The target is DNA-binding protein HU from the Terrabacteria group.

Target sequence: MNKAEIITAIADELMLTKRSVEEIINLFCDTVIETLAKGEEVKLTGFGTFQTRERKERRGVSPQTGAEIVIPSGRTIVFKPSKLLKEKVQ

Starting binder sequence: SHKKLALLFKLMPAIHYKLQERLIREEFKEAGITDEALIQQVIQEEFEEHMREVASVAKAIRELARNQ

Predicted starting complex, target first:
């Protein structure tokens, strides 16, 4: 099931337009990234926690030029499902 | 209730991809790197690593559920 099929299923279930569901998802994503950028976690009780881990600087090779370049340090998005969510899925 | 949670789970790969892409693009922009092919490669590598982690967890959950 791809993103579009999931959005359709949510829209049908909630009796909302697909556009409204997309806007809600986009706002959710914006809010999550803004919170993580501050160094804070996003904890959704009963569902899980969004957090970041450090991604260290490393060397890479440009696919286009073949030149060695430095891939900058950054952050990796990690989602940790809650115990409750794991129990509900079982 | 279970259907709603399953839909949210199925949406998580797309949400993760969007979040990770945004972070990577900002990090590369700050570093002054504009090589789009490299940016896409890094985005794809991070997404594939995430999907491997998710698949391992999902497999374990499915195996537990089969004994119901």
């Amino acid at each position: 099931m791809n993103k579009a099929e999931i959005i359709t299923a949510i829209a049908d279930e909630l009796m909302l337009t697909k556009r409204s569901v997309e806007e809600i998802i986009n706002l959710f994503c914006d809010t999550v990234i803004e919170t993580l950028a501050k160094g804070e976690e996003v904890k959704l009780t009963g569902f899980g926690t969004f957090q970041t881990r450090e991604r260290k600087e490393r060397r890479g090779v440009s696919p286009q030029t073949g030149a060695e370049i430095v891939i900058p340090s950054g952050r990796t998005i990690v989602f940790k499902p809650s115990k409750l969510l794991k129990e509900k899925v079982q | 209730s279970h259907k709603k949670l399953a839909l949210l789970f199925k949406l998580m790969p797309a949400i993760h991809y969007k979040l990770q892409e945004r972070l990577i693009r900002e990090e590369f922009k700050e570093a002054g790197i504009t090589d789009e092919a490299l940016i896409q490669q890094v985005i794809q590598e991070e997404f594939e690593e995430h999907m491997r982690e998710v698949a391992s967890v999902a497999k374990a959950i499915r195996e537990l559920a089969r004994n119901q």

Every structure and every rise or fall in binding described here is a computed prediction, unconfirmed by measurement.

The first variant combines L19V, L23V, D35E and A65S, and computed binding stays about level. In the binder's first helix, the shorter Val19 loses target Phe50, and Val23 keeps Ile77 but no longer reaches Ile33 or Arg75. In the binder's loop, Glu35 retains the hydrogen bond to target Ser62 and adds one to the backbone of Gln64, which may offset the lost packing. The starting design remains the incumbent.

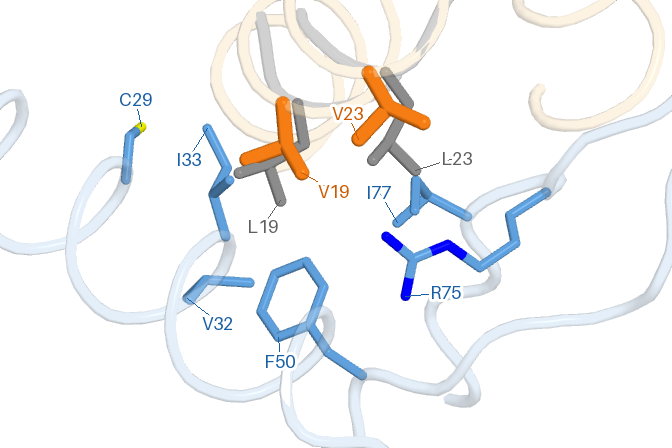
L19V and L23V near target Val32, Ile33, Phe50 and Ile77, with old side chains gray, new ones orange and target residues blue, as in every close-up. Dashes in these pictures mark polar contacts in a single prediction; the text goes by what most predictions agree on, which may be fewer bonds.

With L5A and Q20W, computed binding goes down sharply, and no reliable complex emerges. In the incumbent, Leu5 rests against target Leu85 and Lys88, while Gln20 hydrogen-bonds to the strand backbone at target Arg75 and Ile77. Alanine offers less hydrophobic surface, and tryptophan may be too bulky beside that strand. Neither change is kept.

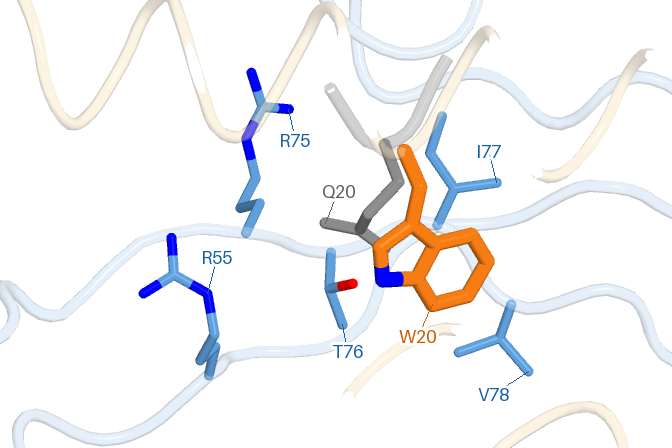
Q20W beside target Arg75, Thr76 and Ile77.

R22Q and E26R, a helical turn apart, leave computed binding essentially unchanged. Binder position 22 gives up its salt bridge with target Asp30, while position 26, previously unengaged, forms one with target Glu34. One ion pair seems to substitute for the other, and the incumbent stands.

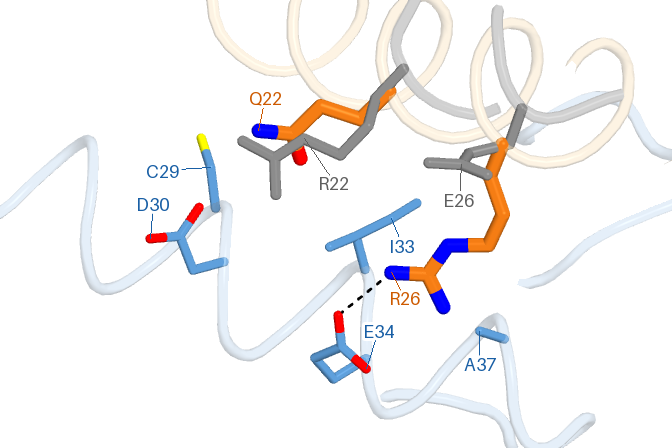
R22Q and E26R with target Asp30, Ile33 and Glu34.

Computed binding goes down steeply with V42A and E46K, both in the second helix, and the binder's placement becomes uncertain. Val42 had touched target Ile71, and Glu46 had lain against target Arg55 while hydrogen-bonding to Thr76. A lysine there would bring positive charge to an arginine-rich surface, a plausible cause, though the smaller alanine may contribute. The pair is dropped.

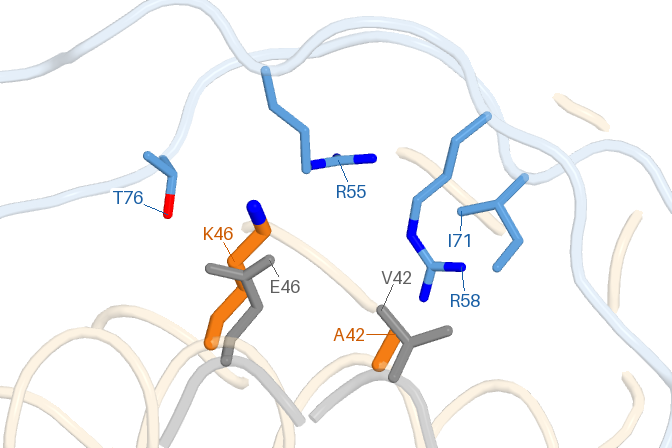
E46K and V42A near target Arg55, Arg58, Ile71 and Thr76.

The next variant carries F9W and M12F in the first helix, and computed binding goes up. Binder Trp9 meets target Phe47 and Phe79, whereas Phe9 had faced Leu85 and Val89. Binder Phe12 keeps methionine's contacts with target Phe50 and Phe79, though not Phe47. Together the new rings plausibly fill this aromatic cluster more snugly. This variant becomes the incumbent.

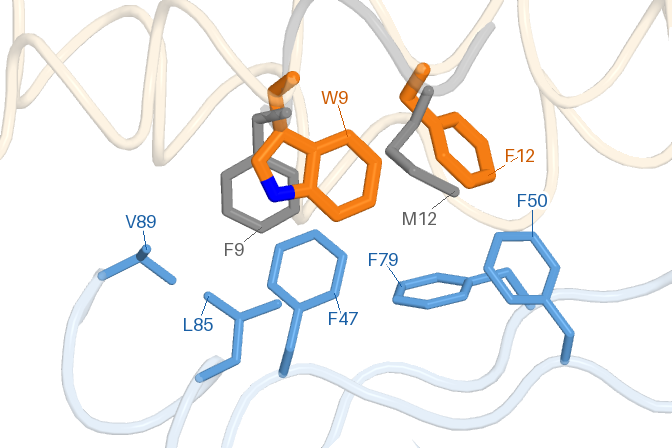
M12F and F9W among target Phe47, Phe50, Phe79, Leu85 and Val89.

Pairing Q20W with E53K makes computed binding go down a long way, leaving no trustworthy pose. Binder Gln20 had hydrogen-bonded to target Thr76 and the Ile77 backbone, and binder Glu53 had paired with target Arg53, which lysine should repel. Both collapses involving Trp20 cast suspicion on its bulk, although neither isolates it. The incumbent stays.

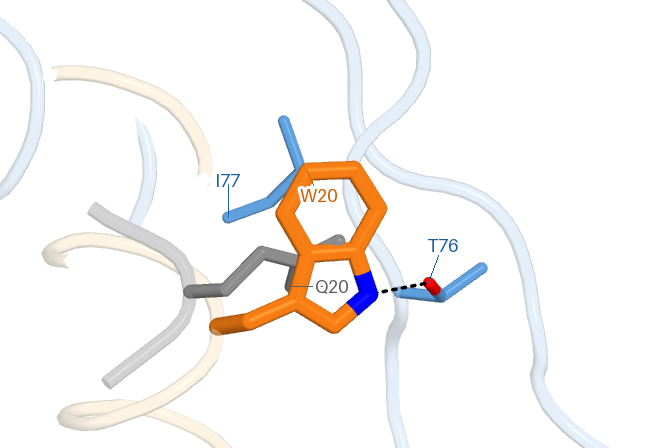
Q20W next to target Thr76 and Ile77.

L11Y, E27K, E53D and A60G arrive together, and computed binding goes down heavily, with no dependable docking. Binder Glu27 had formed salt bridges with target Arg55 and Arg75, so its charge reversal is an obvious suspect. Tyrosine may also crowd Leu11's site against target Ile6 and Ile25, aspartate shortens the reach to target Arg53, and glycine removes the methyl touching target Val89. None is carried forward.

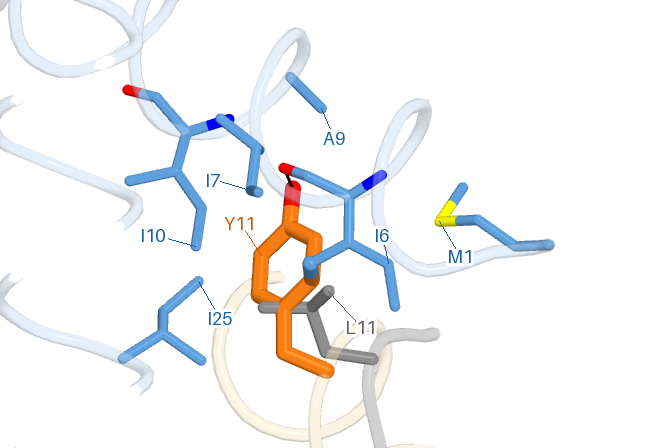
L11Y with target Ile6, Ile10 and Ile25.

Under F12W and L23I, computed binding also goes down markedly. Binder Trp12 touches target Phe47 and Phe79 but loses Phe50, and Ile23 keeps target Arg75 and Ile77 but loses Thr76. The second helix also gives up contacts with target Ile71, Pro81 and Val89. The larger ring or the differently branched side chain may shift the binder's seating, and both are discarded.

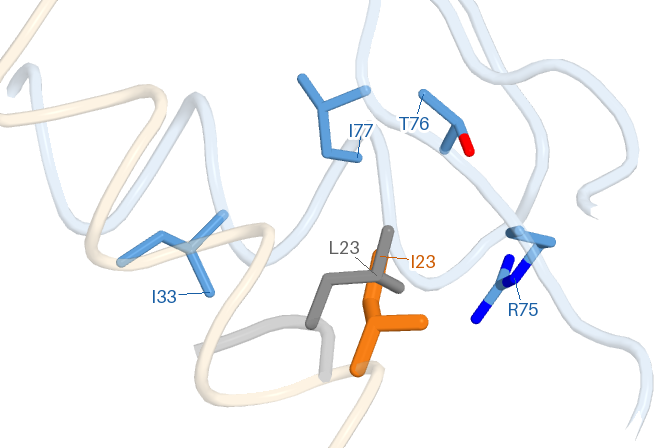
L23I beside target Arg75, Thr76 and Ile77.

For K4H with L38W, computed binding goes down. Binder position 4 only grazes target Glu13 with either residue. Early in the second helix, Trp38 keeps target Pro63 and Ile69 but exchanges Ile71 for Ser62, suggesting that the broad ring suits this hydrophobic spot less well than leucine. The incumbent is retained.

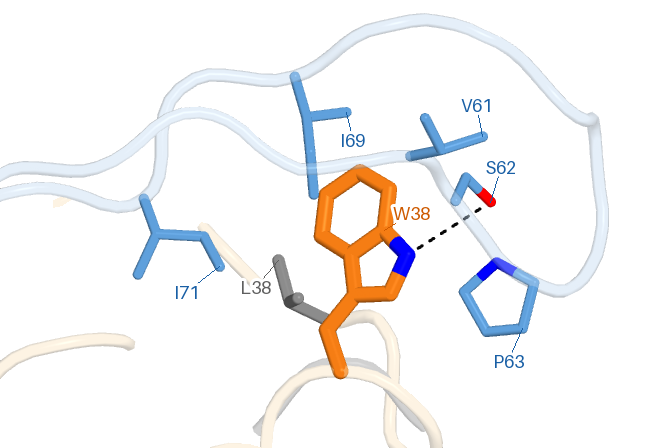
L38W near target Ser62, Pro63, Ile69 and Ile71.

K4R and F28M come next, and computed binding goes up. Binder Arg4 makes a salt bridge with target Glu13, which lysine had scarcely reached. Met28, like the phenylalanine before it, only brushes target Arg55 and Ile71. The ion pair is the more visible explanation, though the changes are not tested separately. Both pass into the new incumbent.

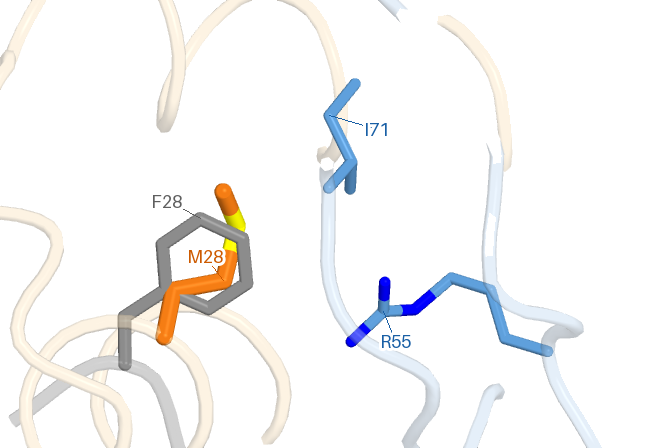
F28M with target Arg55 and Ile71.

A variant bearing F12L, V42S, E46M and E53W sees computed binding go down drastically, and its bound position cannot be established. It removes the binder ring lying against target Phe50 and Phe79 and puts polar serine where valine met target Arg55 and Ile71. It also erases Glu46's hydrogen bond to target Thr76 and Glu53's salt bridge to target Arg53. Any of these could matter, and all are set aside.

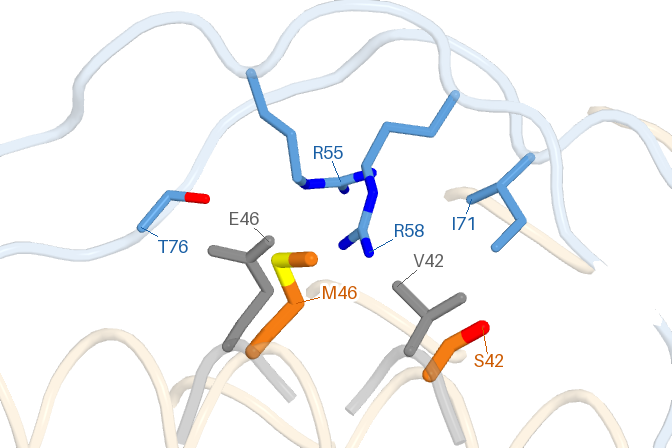
E46M and V42S near target Arg55, Arg58, Ile71 and Thr76.

With K18Q and H50V, computed binding goes up. Binder Lys18 had no stable partner in the incumbent, whereas Gln18 hydrogen-bonds to target Lys3 and touches Cys29; a neutral amide probably sits more comfortably near that lysine. In the second helix, Val50 keeps target Val78 but gives up histidine's packing and backbone hydrogen bond at Phe79, so the contacts show no clear benefit there. This variant takes over as incumbent.

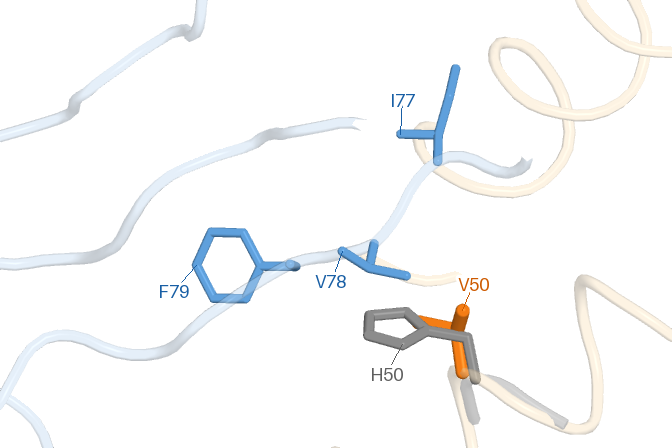
H50V beside target Ile77, Val78 and Phe79.

Computed binding goes up when A14V, Q20T, R22E and E26R are made together in the first helix. Binder Val14 presents more surface to target Lys3, and Arg26 forms a salt bridge with target Glu34. Against that, Glu22 loses the bridge to target Asp30, and Thr20 gives up glutamine's hydrogen bonds to the target strand, which are evidently dispensable here. Elsewhere, binder His16 gains target Phe50 and Val78, and binder Glu27 recovers a bridge to target Arg55. No single change can take the credit, and all enter the incumbent.

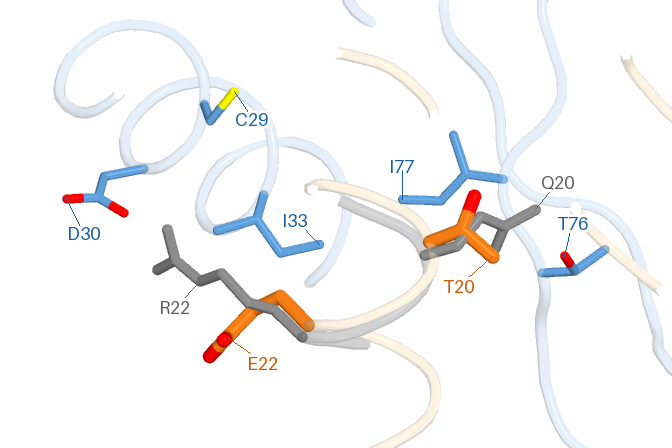
Q20T and R22E with target Asp30, Ile33, Thr76 and Ile77.

K10R with S56P makes no appreciable difference to computed binding. Binder Arg10 lies against target Met1 and Ile6 just as lysine did, and binder position 56 has no lasting target contact either way. Proline usually strains a helix, but no net cost shows here. The incumbent is unchanged.

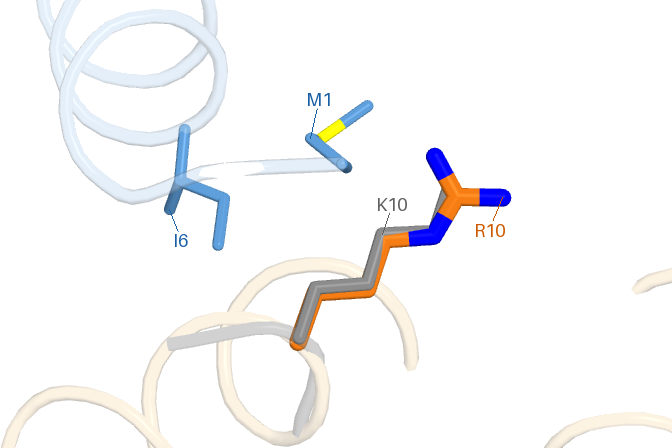
K10R next to target Met1 and Ile6.

Shortening side chains through L11A and E46D makes computed binding go down. Binder Ala11 keeps target Ile6 but loses Ile10 and Ile25, probably leaving a hydrophobic gap. Binder Asp46 trades a salt bridge with target Arg58 for one with Arg55 and hydrogen-bonds to Thr76. Since that acid stays engaged, the lost leucine seems the likelier cause. The variant is not adopted.

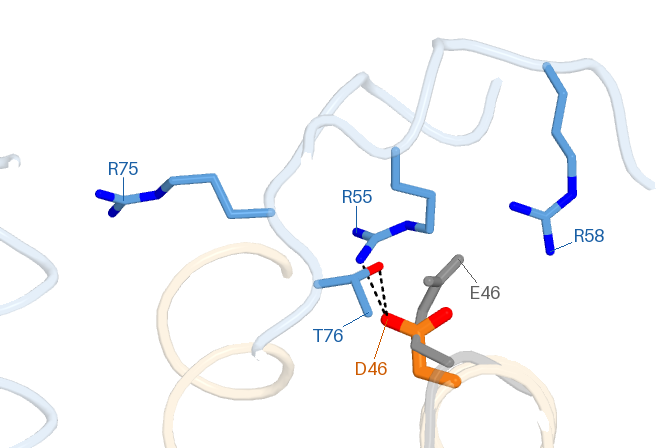
E46D among target Arg55, Arg58, Arg75 and Thr76.

The combination of L5D, A31Q, I33S and E46H also has computed binding going down. Binder Asp5 swaps hydrophobic contact with target Leu85 for a salt bridge to Lys88, Gln31 adds a hydrogen bond to the target Ser73 backbone, and Ser33 loses an already faint contact. Binder His46 lacks the bridge to target Arg58, and Glu27 loses its bridge to target Arg55. The new polar contacts apparently do not repay these losses, so the incumbent holds.

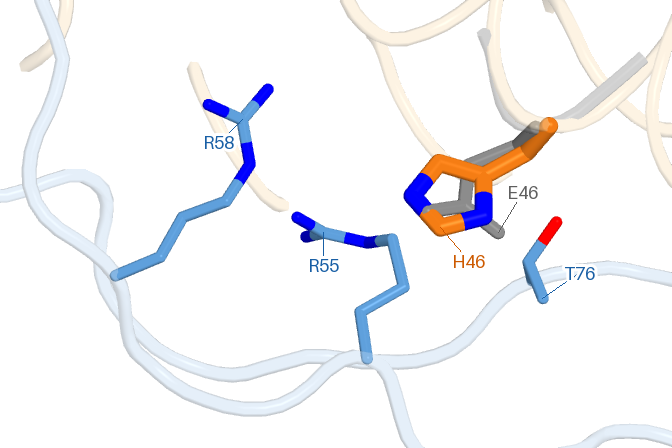
E46H near target Arg55, Arg58 and Thr76.

K10R returns with L38V, and computed binding holds roughly steady. Binder Arg10 again reproduces lysine's contacts. Val38 trades target Ile69 for Ser62 but keeps Ile71, the contact that Trp38 lost, which hints that a compact aliphatic residue suffices here. Neither change is taken up.

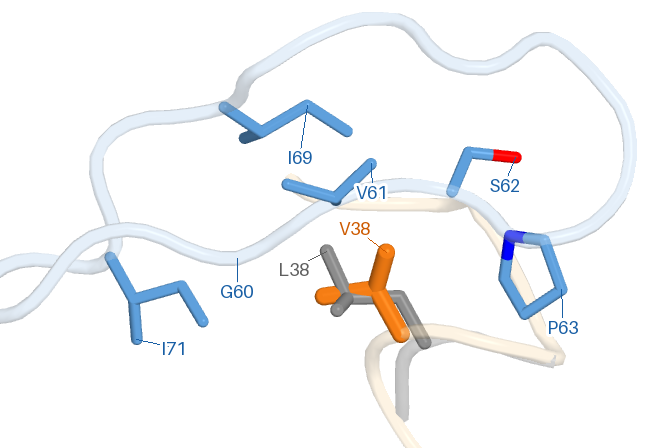
L38V with target Ser62, Pro63, Ile69 and Ile71.

With L11R and E27Q, computed binding goes down substantially. Binder Arg11 brings charge against target Ile6 and Ile10 and loses Ile25. Binder Gln27 still hydrogen-bonds to target Arg55 and the Arg75 backbone, but cannot form salt bridges with those arginines. Both changes plausibly hurt, and the incumbent stays in place.

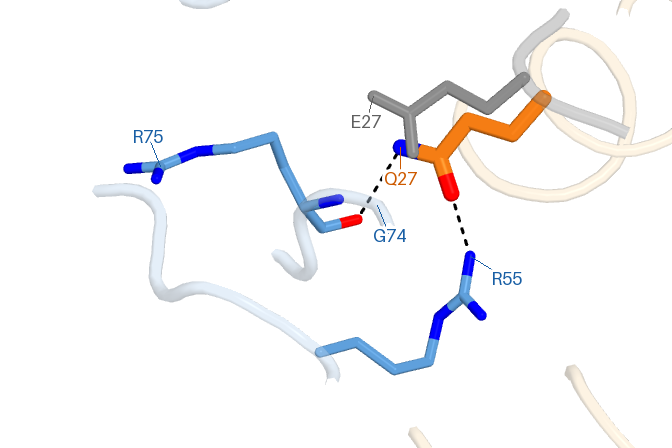
E27Q beside target Arg55, Gly74 and Arg75.

R4L and E46S make computed binding go down by a wide margin. Binder Leu4 loses the salt bridge with target Glu13, while Ser46 loses the one with target Arg58 and only skims Arg55 and Thr76. Removing ion pairs from separate parts of the interface probably explains the fall, and the variant is dropped.

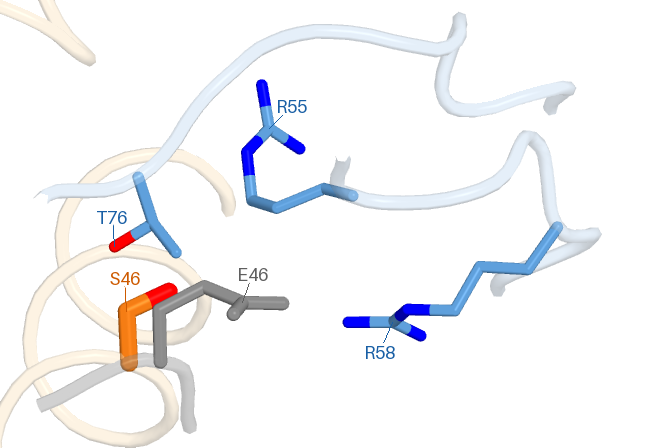
E46S with target Arg55, Arg58 and Thr76.

The best design overall is the incumbent established by A14V, Q20T, R22E and E26R, which also carries K4R, F9W, M12F, K18Q, F28M and H50V. Its computed binding is far above that of the starting design, and its interface is predicted with confidence.

Final binder sequence: SHKRLALLWKLFPVIHYQLTEELIRREMKEAGITDEALIQQVIQEEFEEVMREVASVAKAIRELARNQ

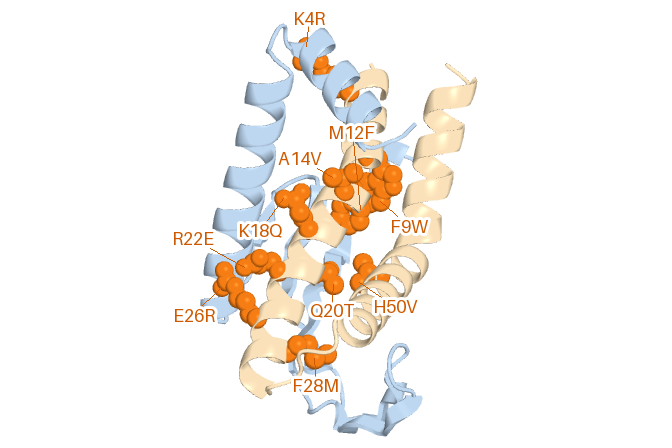
The whole final complex, with the target pale blue, the binder pale orange and side chains that differ from the start as orange spheres.

The predictions favor a hydrophobic first helix with well-fitted rings: binder Trp9 and Phe12 against target Phe47, Phe50 and Phe79. Around them, Leu11 covers target Ile6, Ile10 and Ile25, and Leu19 and Leu23 meet target Ile33 and the neighboring strands. A compact aliphatic residue at binder position 38 suits target Ile71.

The favored charges complement their local partners. Binder Glu27, Glu46 and Glu53 face target Arg53, Arg55, Arg58 and Arg75, while binder Arg4 and Arg26 pair with target Glu13 and Glu34. Neutral glutamine is favored at binder position 18, and position 10 accepts lysine or arginine.

The predictions argue against neutralizing or reversing those three acids, against shrinking, enlarging or charging Leu11, and against tryptophan at binder positions 12, 20 or 38. Each of these preferences comes from variants with several changes, so the overall pattern is firmer than the verdict on any single residue.